# Interface mutations in a minibinder against HapK

The starting design was an 87-residue minibinder that laid its β-strands and neighbouring loops against a largely helical surface of the REDY-like protein HapK from Phyllobacteriaceae. All structures and outcomes described here were predicted by a model, and none was tested experimentally.

Target sequence: MSPTRTEATMRRMLVFFSLKPETDPKAYEEWARTVDIPEVNAFDSVASFTVHRCASTVGDKPSPHDYVEILDVSDPQAFDEDLVSDTMKALARDFAQYAEPPAFVWTEPL

Starting binder sequence: SLSPGNEIVAVYYLFPKDMKDLDDSLVVKVEDIDGDNDRLAAYISKLDDDDEEEEVFDSVDDLEDFVEELLEENDLQILFPFSRLRQ

A model of the two together, with the target as the first chain:
Amino acid sequence: MSPTRTEATMRRMLVFFSLKPETDPKAYEEWARTVDIPEVNAFDSVASFTVHRCASTVGDKPSPHDYVEILDVSDPQAFDEDLVSDTMKALARDFAQYAEPPAFVWTEPL
Amino acid sequence: SLSPGNEIVAVYYLFPKDMKDLDDSLVVKVEDIDGDNDRLAAYISKLDDDDEEEEVFDSVDDLEDFVEELLEENDLQILFPFSRLRQ
Repeated sequence: MSPTRTEATMRRMLVFFSLKPETDPKAYEEWARTVDIPEVNAFDSVASFTVHRCASTVGDKPSPHDYVEILDVSDPQAFDEDLVSDTMKALARDFAQYAEPPAFVWTEPL
Repeated sequence: SLSPGNEIVAVYYLFPKDMKDLDDSLVVKVEDIDGDNDRLAAYISKLDDDDEEEEVFDSVDDLEDFVEELLEENDLQILFPFSRLRQ
């Protein structure tokens, strides 16, 4: 069953990334905890935003990424407007100082 | 509330490939002028600057070619492409 292109359904994005070699993980995590997470969650278009450190894998192999963000967008059209906000521009600038370019993946529930 | 006019249908953040010297970063906001993606307005600004330059396109293909040209001319990459242009 395919969704219609106008359907305003909650959508989950996963964002996979690693820090630059010169980034202090504690500095990034403090910024994420005190700035990124609160500010992204303050958008009315965002139902939930969490950031997770990939601590270990089953089987003790390295994770392919250092972190994953889980972003739940409740209103995609409103989120497009939030994406051009001064808040989002400042968050993107700050993120780029800490991290390598991430991979962004929209997901669909089964 | 939404604007009564045009709706945003894509946003591109274009950052330097090495993610350094972010002063050259661009934001491209794309609005659908006619409601069927038949005519699109792209508003280009620097990341830290509210001054926008406008370009108008008569197809999604022409808009995407323009974004590709911006990337090549400015040595940038797409950080994230929030796009509903092909829905």

On the binder's first strand, I8, V11, Y13 and F15 followed the target surface from D80 to A96. Binder loop residues L22, L47 and D48 gathered around target R93, while binder M19 reached target K20 and P101. The binder's fifth strand lay against target P102, F104, F79 and L83, and binder R84 paired with target D80.

Each step mutated the baseline, meaning the best binder up to that point. Residues below belong to the binder unless labelled as the target's.

## Step 1: V11L + Y13N

The predicted grip of the V11L + Y13N variant on the target loosened sharply. V11 had rested on target L83 and V84, while Y13 had packed against target K89 and A92 and hydrogen-bonded to the backbone of target L83 and K89. The variant could not be placed reliably. Asparagine lacks tyrosine's reach and nonpolar surface, although crowding by the larger leucine may also have contributed.

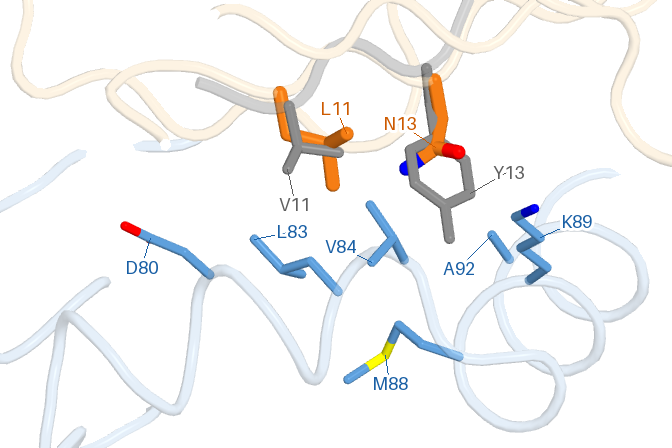
V11L + Y13N near target L83, V84, K89 and A92, with old side chains in gray, new ones in orange and target residues in blue. Dashes in these pictures mark polar contacts in a single prediction; only those that persist from model to model count as bonds in the text.

## Step 2: L22K + L47P + R84K

Per the model, L22K + L47P + R84K probably lowered affinity. Both leucines had packed against target R93, and their replacements only grazed the target. M19 also lost its hold on target K20 and P101, whereas K84 preserved the salt bridge to target D80. Trading nonpolar cover for a positive charge beside an arginine was a plausible cause.

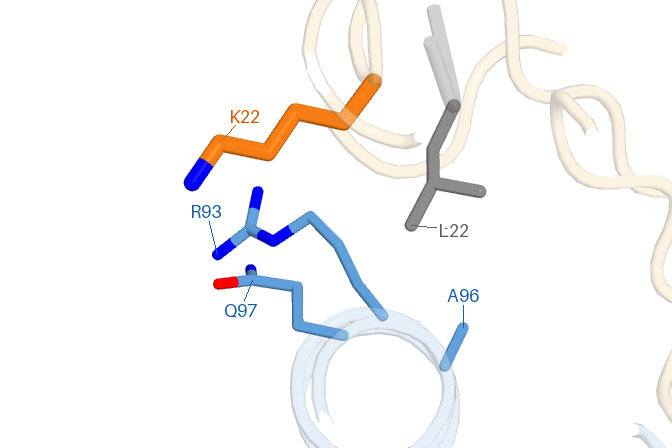
L22K beside target R93, A96 and Q97.

## Step 3: S1T + I8T + K29M

Adding S1T + I8T + K29M was expected to weaken binding. I8 had spanned target D80 and E81, but the smaller, more polar threonine reached only the former. M29 met target V84 as the lysine had, and position 1 stayed off the interface. The lost packing pointed to I8T, though that mutation was not tested alone.

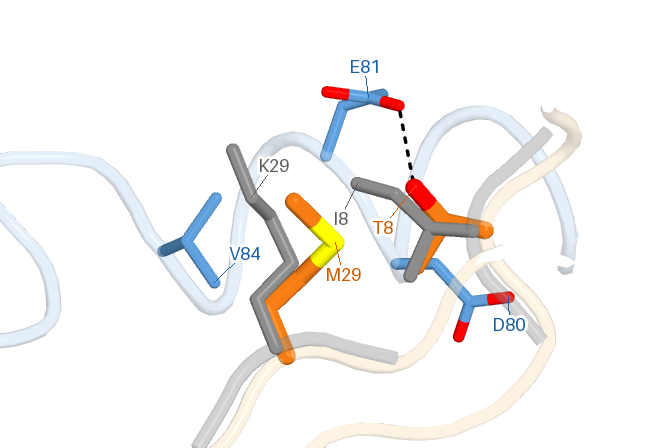
I8T + K29M with target D80, E81 and V84.

## Step 4: I8Q + S45W + L79A

The modelled grip of the I8Q + S45W + L79A variant loosened. Q8 hydrogen-bonded to the backbone of target D80 but left target E81, and A79 was too short to pack firmly on target P102. W45 gained contact with target V84 and K89, while V27 lost the latter. The new contacts apparently did not make up for those given up.

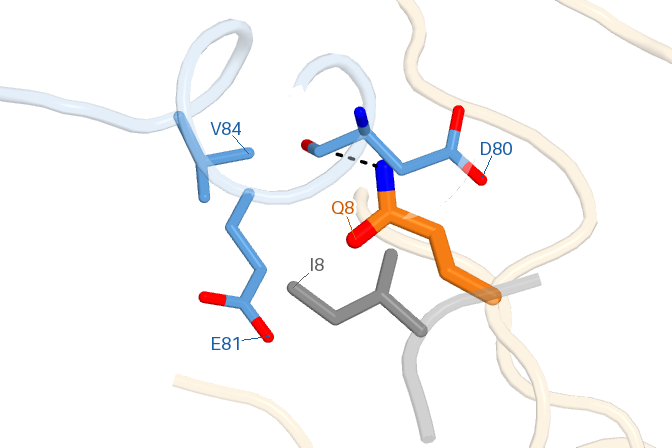
I8Q next to target D80, E81 and V84.

## Step 5: Y13I + D23Q + R84N

According to the model, Y13I + D23Q + R84N probably lowered affinity by a wide margin. Without tyrosine's ring and hydroxyl, I13 lost the hydrogen bonds and only brushed target L83 and A92. Neutral N84 could not form the salt bridge to target D80, and Q23 lost a glancing contact with target R93. Any of these losses could have mattered.

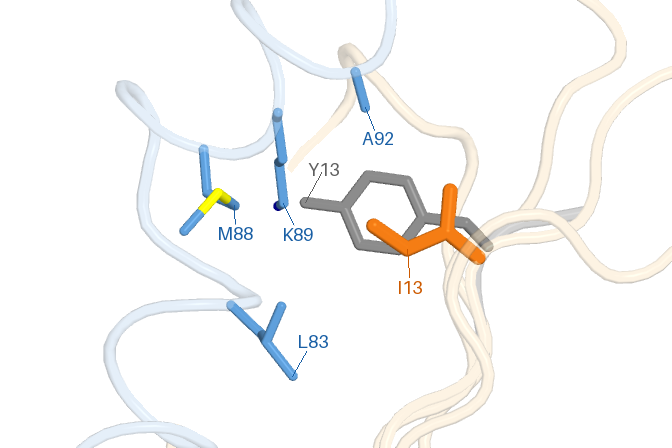
Y13I among target L83, M88, K89 and A92.

## Step 6: D50W + L79N + R84Q

Adding D50W + L79N + R84Q was predicted to make binding weaker. W50 replaced a like-charge approach to target D86 with packing. However, polar N79 made only faint contact with target P102, and Q84 reduced the salt bridge with target D80 to a hydrogen bond. These costs may have outweighed any relief of repulsion.

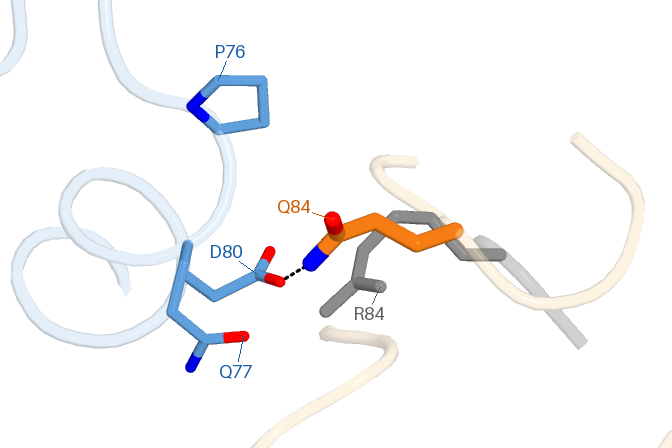
R84Q with target P76, Q77 and D80.

## Step 7: L22D + L47R + F82P

The computed grip of the L22D + L47R + F82P variant loosened greatly. Charges replaced both leucines around target R93, and proline replaced a ring that had lain against target F79, L83 and W106. Proline can also disrupt a strand's backbone hydrogen bonding. The model found no dependable binding arrangement, and these possible causes could not be separated.

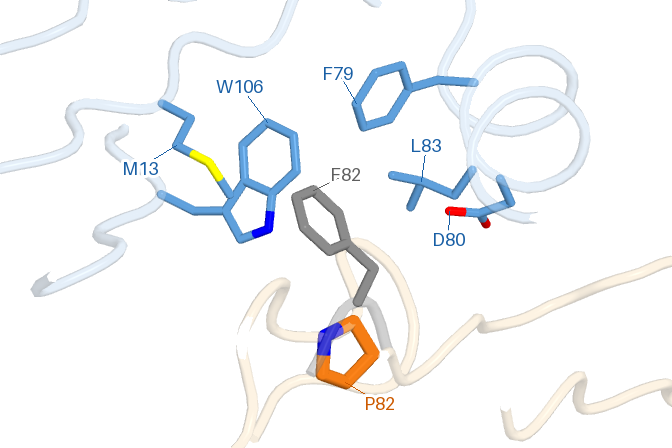
F82P near target M13, F79, L83 and W106.

## Step 8: F80V + F82Y

Per the model, F80V + F82Y probably reduced affinity. Y82 retained the old ring's contacts and added a hydrogen bond to target D80. V80 still met target F104 but no longer reached target L83, suggesting that the extra polar contact did not offset a smaller side chain in this hydrophobic patch.

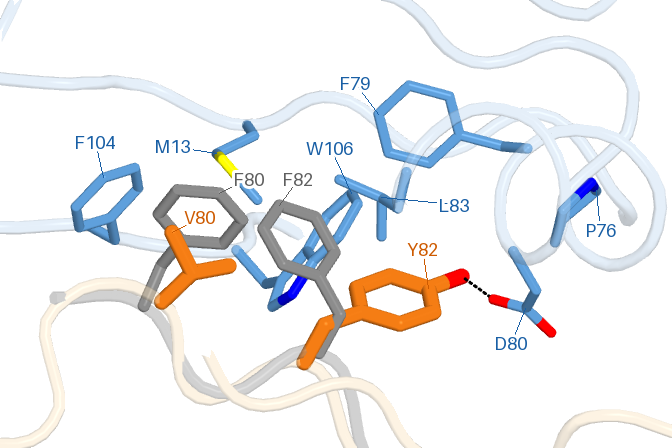
F80V + F82Y with target F79, D80, L83, F104 and W106.

## Step 9: N6D + L79M + R84K

Adding N6D + L79M + R84K was expected to tighten binding, and the variant became the baseline. L79 had packed only on target P102, whereas the longer, flexible methionine also reached target F95 and A96. K84 kept the salt bridge to target D80, position 6 remained off the interface, and P81 gained contact with target F104. Better hydrophobic packing was a likely explanation, although no mutation was isolated.

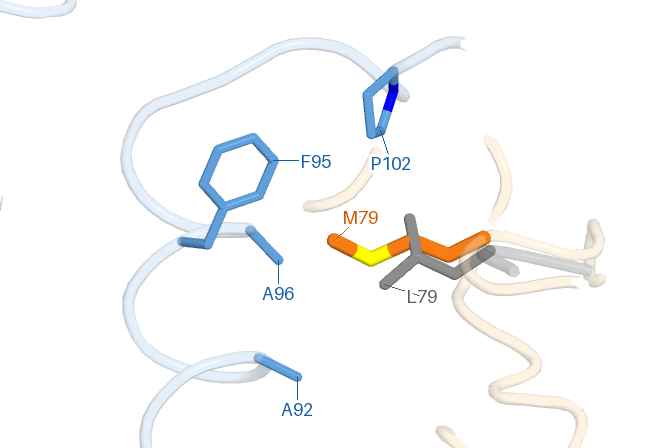
L79M among target A92, F95, A96 and P102.

## Step 10: D18I + D23E

The predicted grip of the D18I + D23E variant loosened severely. In the new baseline, D23 formed a salt bridge with target R93, while D18 had no lasting target contact. The variant's position on the target was uncertain. Since glutamate preserves the charge, its extra length or a change in loop shape from isoleucine may have been responsible.

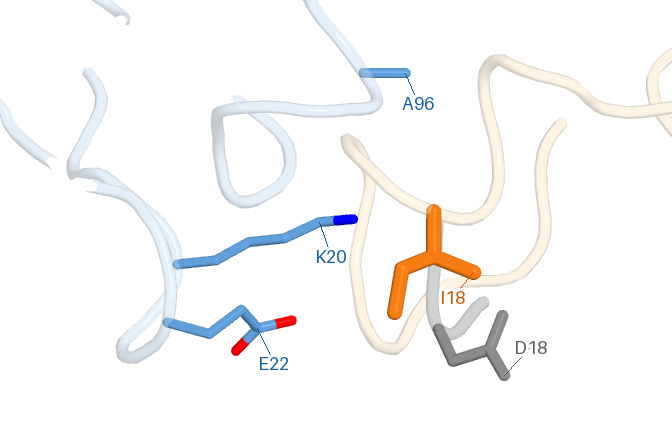
D18I, overlaid on the baseline pose, with target K20, E22 and A96.

## Step 11: D6E + F80M

According to the model, D6E + F80M probably boosted affinity, and both mutations were carried into the baseline. M80 lay against target F104 as the phenylalanine had, and E6 stayed clear of the target. Elsewhere, binder K20 gained a salt bridge to target E22, and F82 gained packing on target F79. Flexible methionine may have let the interface settle, but contacts at the mutated positions did not explain the gain.

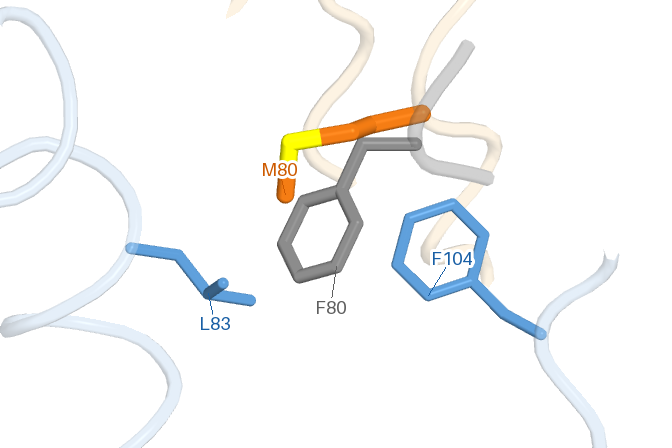
F80M beside target L83 and F104.

## Step 12: L22K + D24L + K29V

Adding L22K + D24L + K29V was predicted to weaken binding. K22 gave up leucine's packing on target R93 and A96, and M19 again came away from target K20 and P101. V29 still met target V84, and position 24 made no stable contact. The resemblance to step 2 suggested that lysine at 22 disturbed the loop.

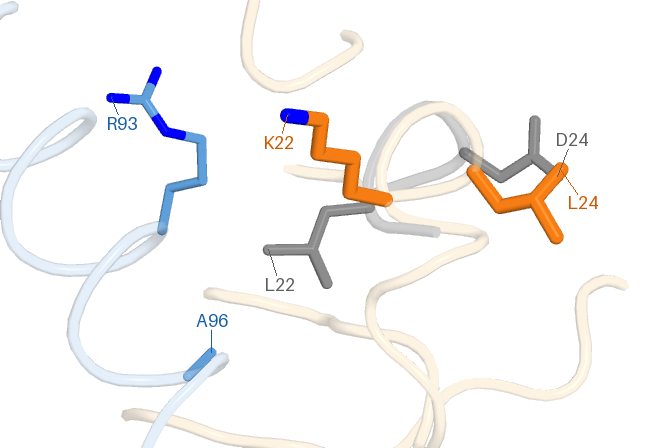
L22K + D24L with target R93 and A96.

## Step 13: L22K + I44V + L47P

The modelled grip of the L22K + I44V + L47P variant slackened. Where leucines had covered target R93, K22 now presented a like charge and P47 made only glancing contact. M19 shifted as before, and binder K20 lost its salt bridge to target E22. With position 44 off the interface, repulsion and lost packing were the likelier causes.

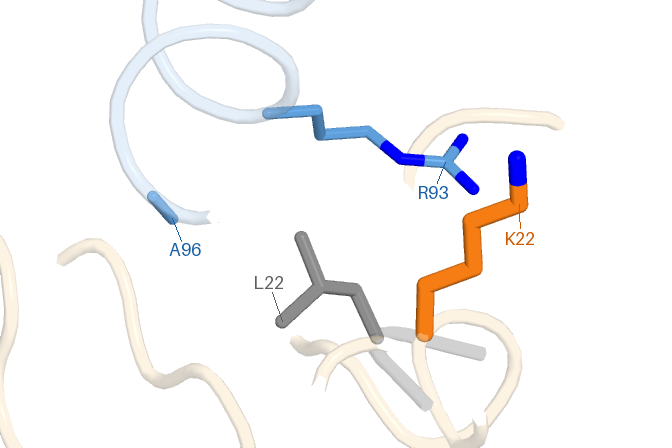
L22K near target R93 and A96.

## Step 14: L22K + L47P + V67I

Per the model, L22K + L47P + V67I probably lowered affinity substantially. K22 again sat near the positive charge of target R93, P47 only skimmed target K89, and the same loop contacts were lost as in step 13. Position 67, in the binder's helix, had no stable target contact, so the interface did not explain why this loss was larger.

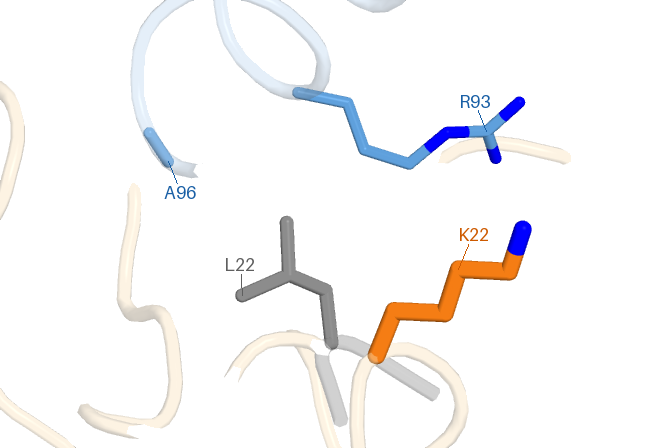
L22K alongside target R93 and A96.

## Step 15: R39V + I44V

Adding R39V + I44V was expected to leave binding about the same, and the baseline was retained. Neither position engaged the target before or after mutation, consistent with the lack of a clear effect.

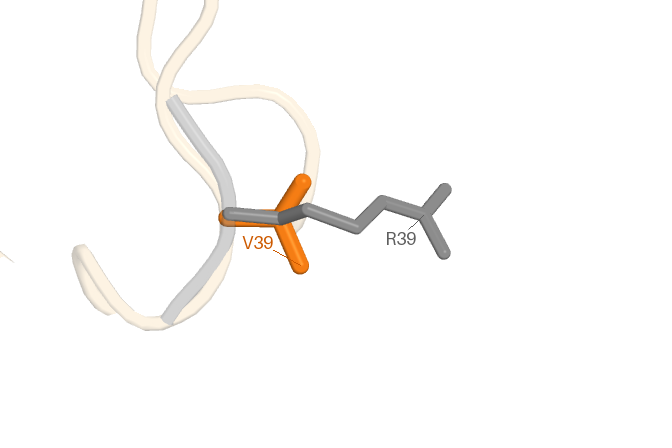
R39V, with no target residue near enough to be drawn.

## Step 16: D24L + I44V

The computed grip of the D24L + I44V variant loosened. Contacts did not account for this, since neither position engaged the target and M79 even gained packing on target P102. Because I44V had been tolerated in step 15, D24L was the more likely cause, perhaps through the shape of the loop carrying L22 and D23.

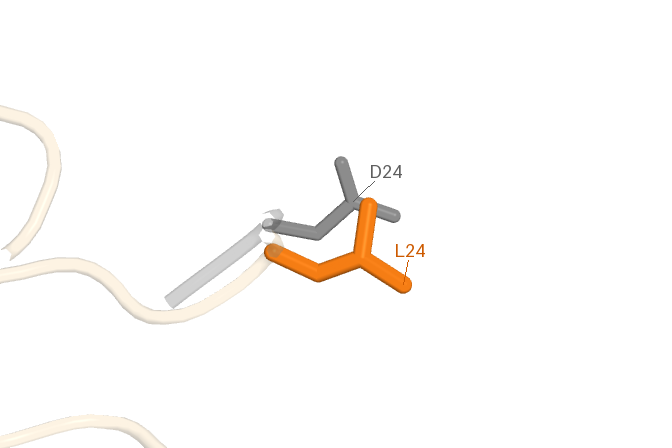
D24L, with no target residue within drawing range.

## Step 17: L47Q + Q77R + M80F

According to the model, L47Q + Q77R + M80F probably cut affinity sharply. Q47 hydrogen-bonded to the backbone of target K89 but no longer covered target R93. R77 packed on target P101, and F80 on target A92 and F104. Both contacts gained in step 11 disappeared, as did that of V27 with target K89. This fitted a preference for leucine at 47 and methionine at 80, without separating their effects from that of Q77R.

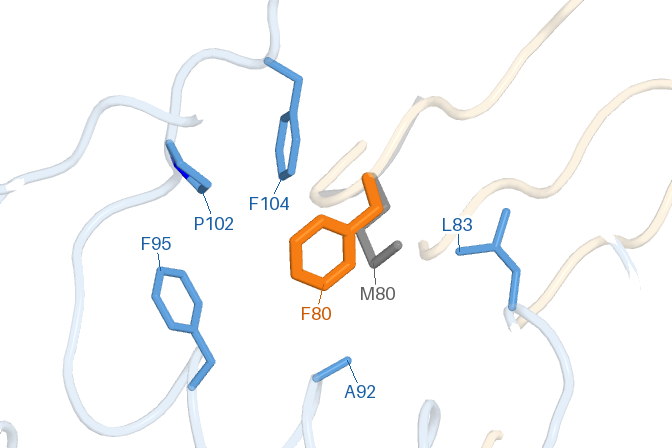
M80F among target L83, A92, F95, P102 and F104.

## Step 18: M19W + S45E + L47D

Adding M19W + S45E + L47D was predicted to make binding far weaker. M19 had fitted against target A96 and P101, and L47 against target K89 and R93. No reliable complex emerged for the variant. Tryptophan may have been too bulky, and acidic side chains, despite the basic target residues nearby, may have been a poor substitute for nonpolar packing.

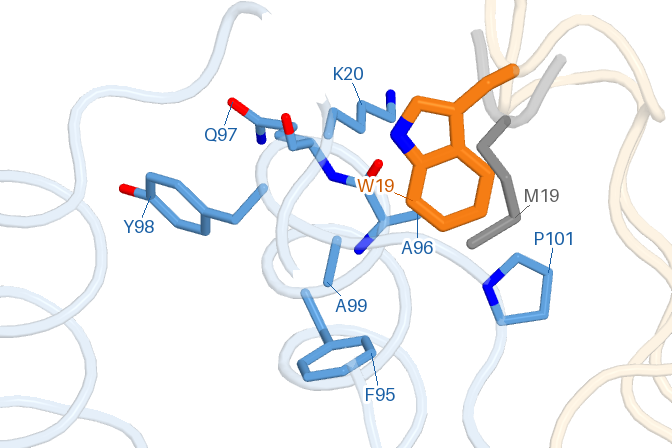
M19W, overlaid on the baseline pose, near target K20, A96 and P101.

## Step 19: I8Y + L47Y

The predicted grip of the I8Y + L47Y variant loosened greatly. I8 had packed on target D80 and E81, and L47 on target K89 and R93. The model could not settle on a placement for the variant, possibly because one or both sites lacked room for an aromatic ring.

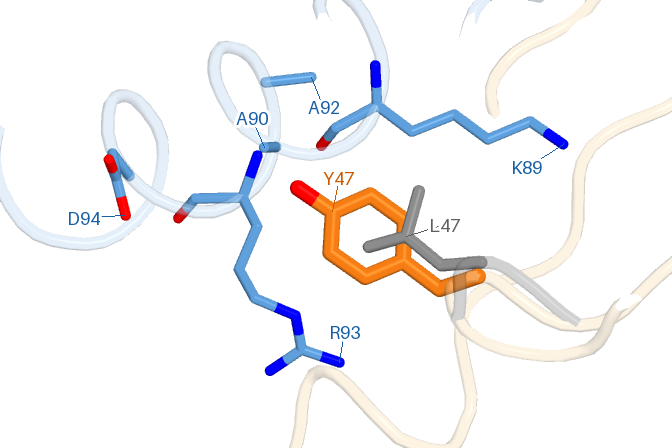
L47Y, overlaid on the baseline pose, near target K89, A92 and R93.

## Final design: N6E + L79M + F80M + R84K

The best design was the baseline established in step 11. It carried N6E + L79M + F80M + R84K relative to the start, was predicted to bind more tightly, and had a confidently modelled interface.

Final binder sequence: SLSPGEEIVAVYYLFPKDMKDLDDSLVVKVEDIDGDNDRLAAYISKLDDDDEEEEVFDSVDDLEDFVEELLEENDLQIMMPFSKLRQ

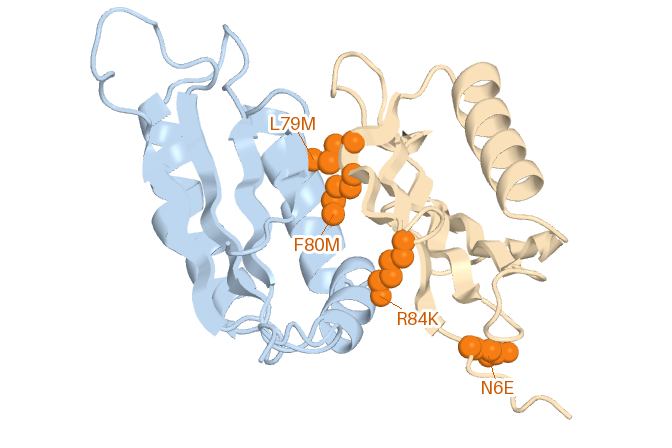
The final complex, with the target in pale blue, the binder in pale orange and side chains that differ from the start as orange spheres.

## What the predictions favored

Because mutations were always combined, preferences at single positions remained inferences. The predictions favored hydrophobic side chains along the fifth strand, with flexible M79 and M80 against target F95 and F104, and aromatic F82 against target M13, F79, L83 and F104. On the first strand they favored keeping aliphatic I8 and V11, together with Y13, which combined ring packing with a hydrogen bond to the target backbone.

In the loops, they favored M19 against target A96 and P101, and leucines at 22 and 47 around target R93. Arginine and lysine have long hydrocarbon stems, which may explain why a charged stretch of the target suited nonpolar partners. Complementary charges accompanied this packing: lysine or arginine at 84 for target D80, D23 and D48 for target R93, and K20 for target E22.

The predictions disfavored variants with a charge at 22, any tested replacement of I8, Y13 or L47, small or polar residues at 79, valine at 80, proline at 82 or a neutral residue at 84. Variants with hydrophobic replacements for D18 or D24 also fared worse, although neither aspartate made steady target contact. Overall, the model favored preserving close nonpolar packing and existing salt bridges over trading them for new hydrogen bonds.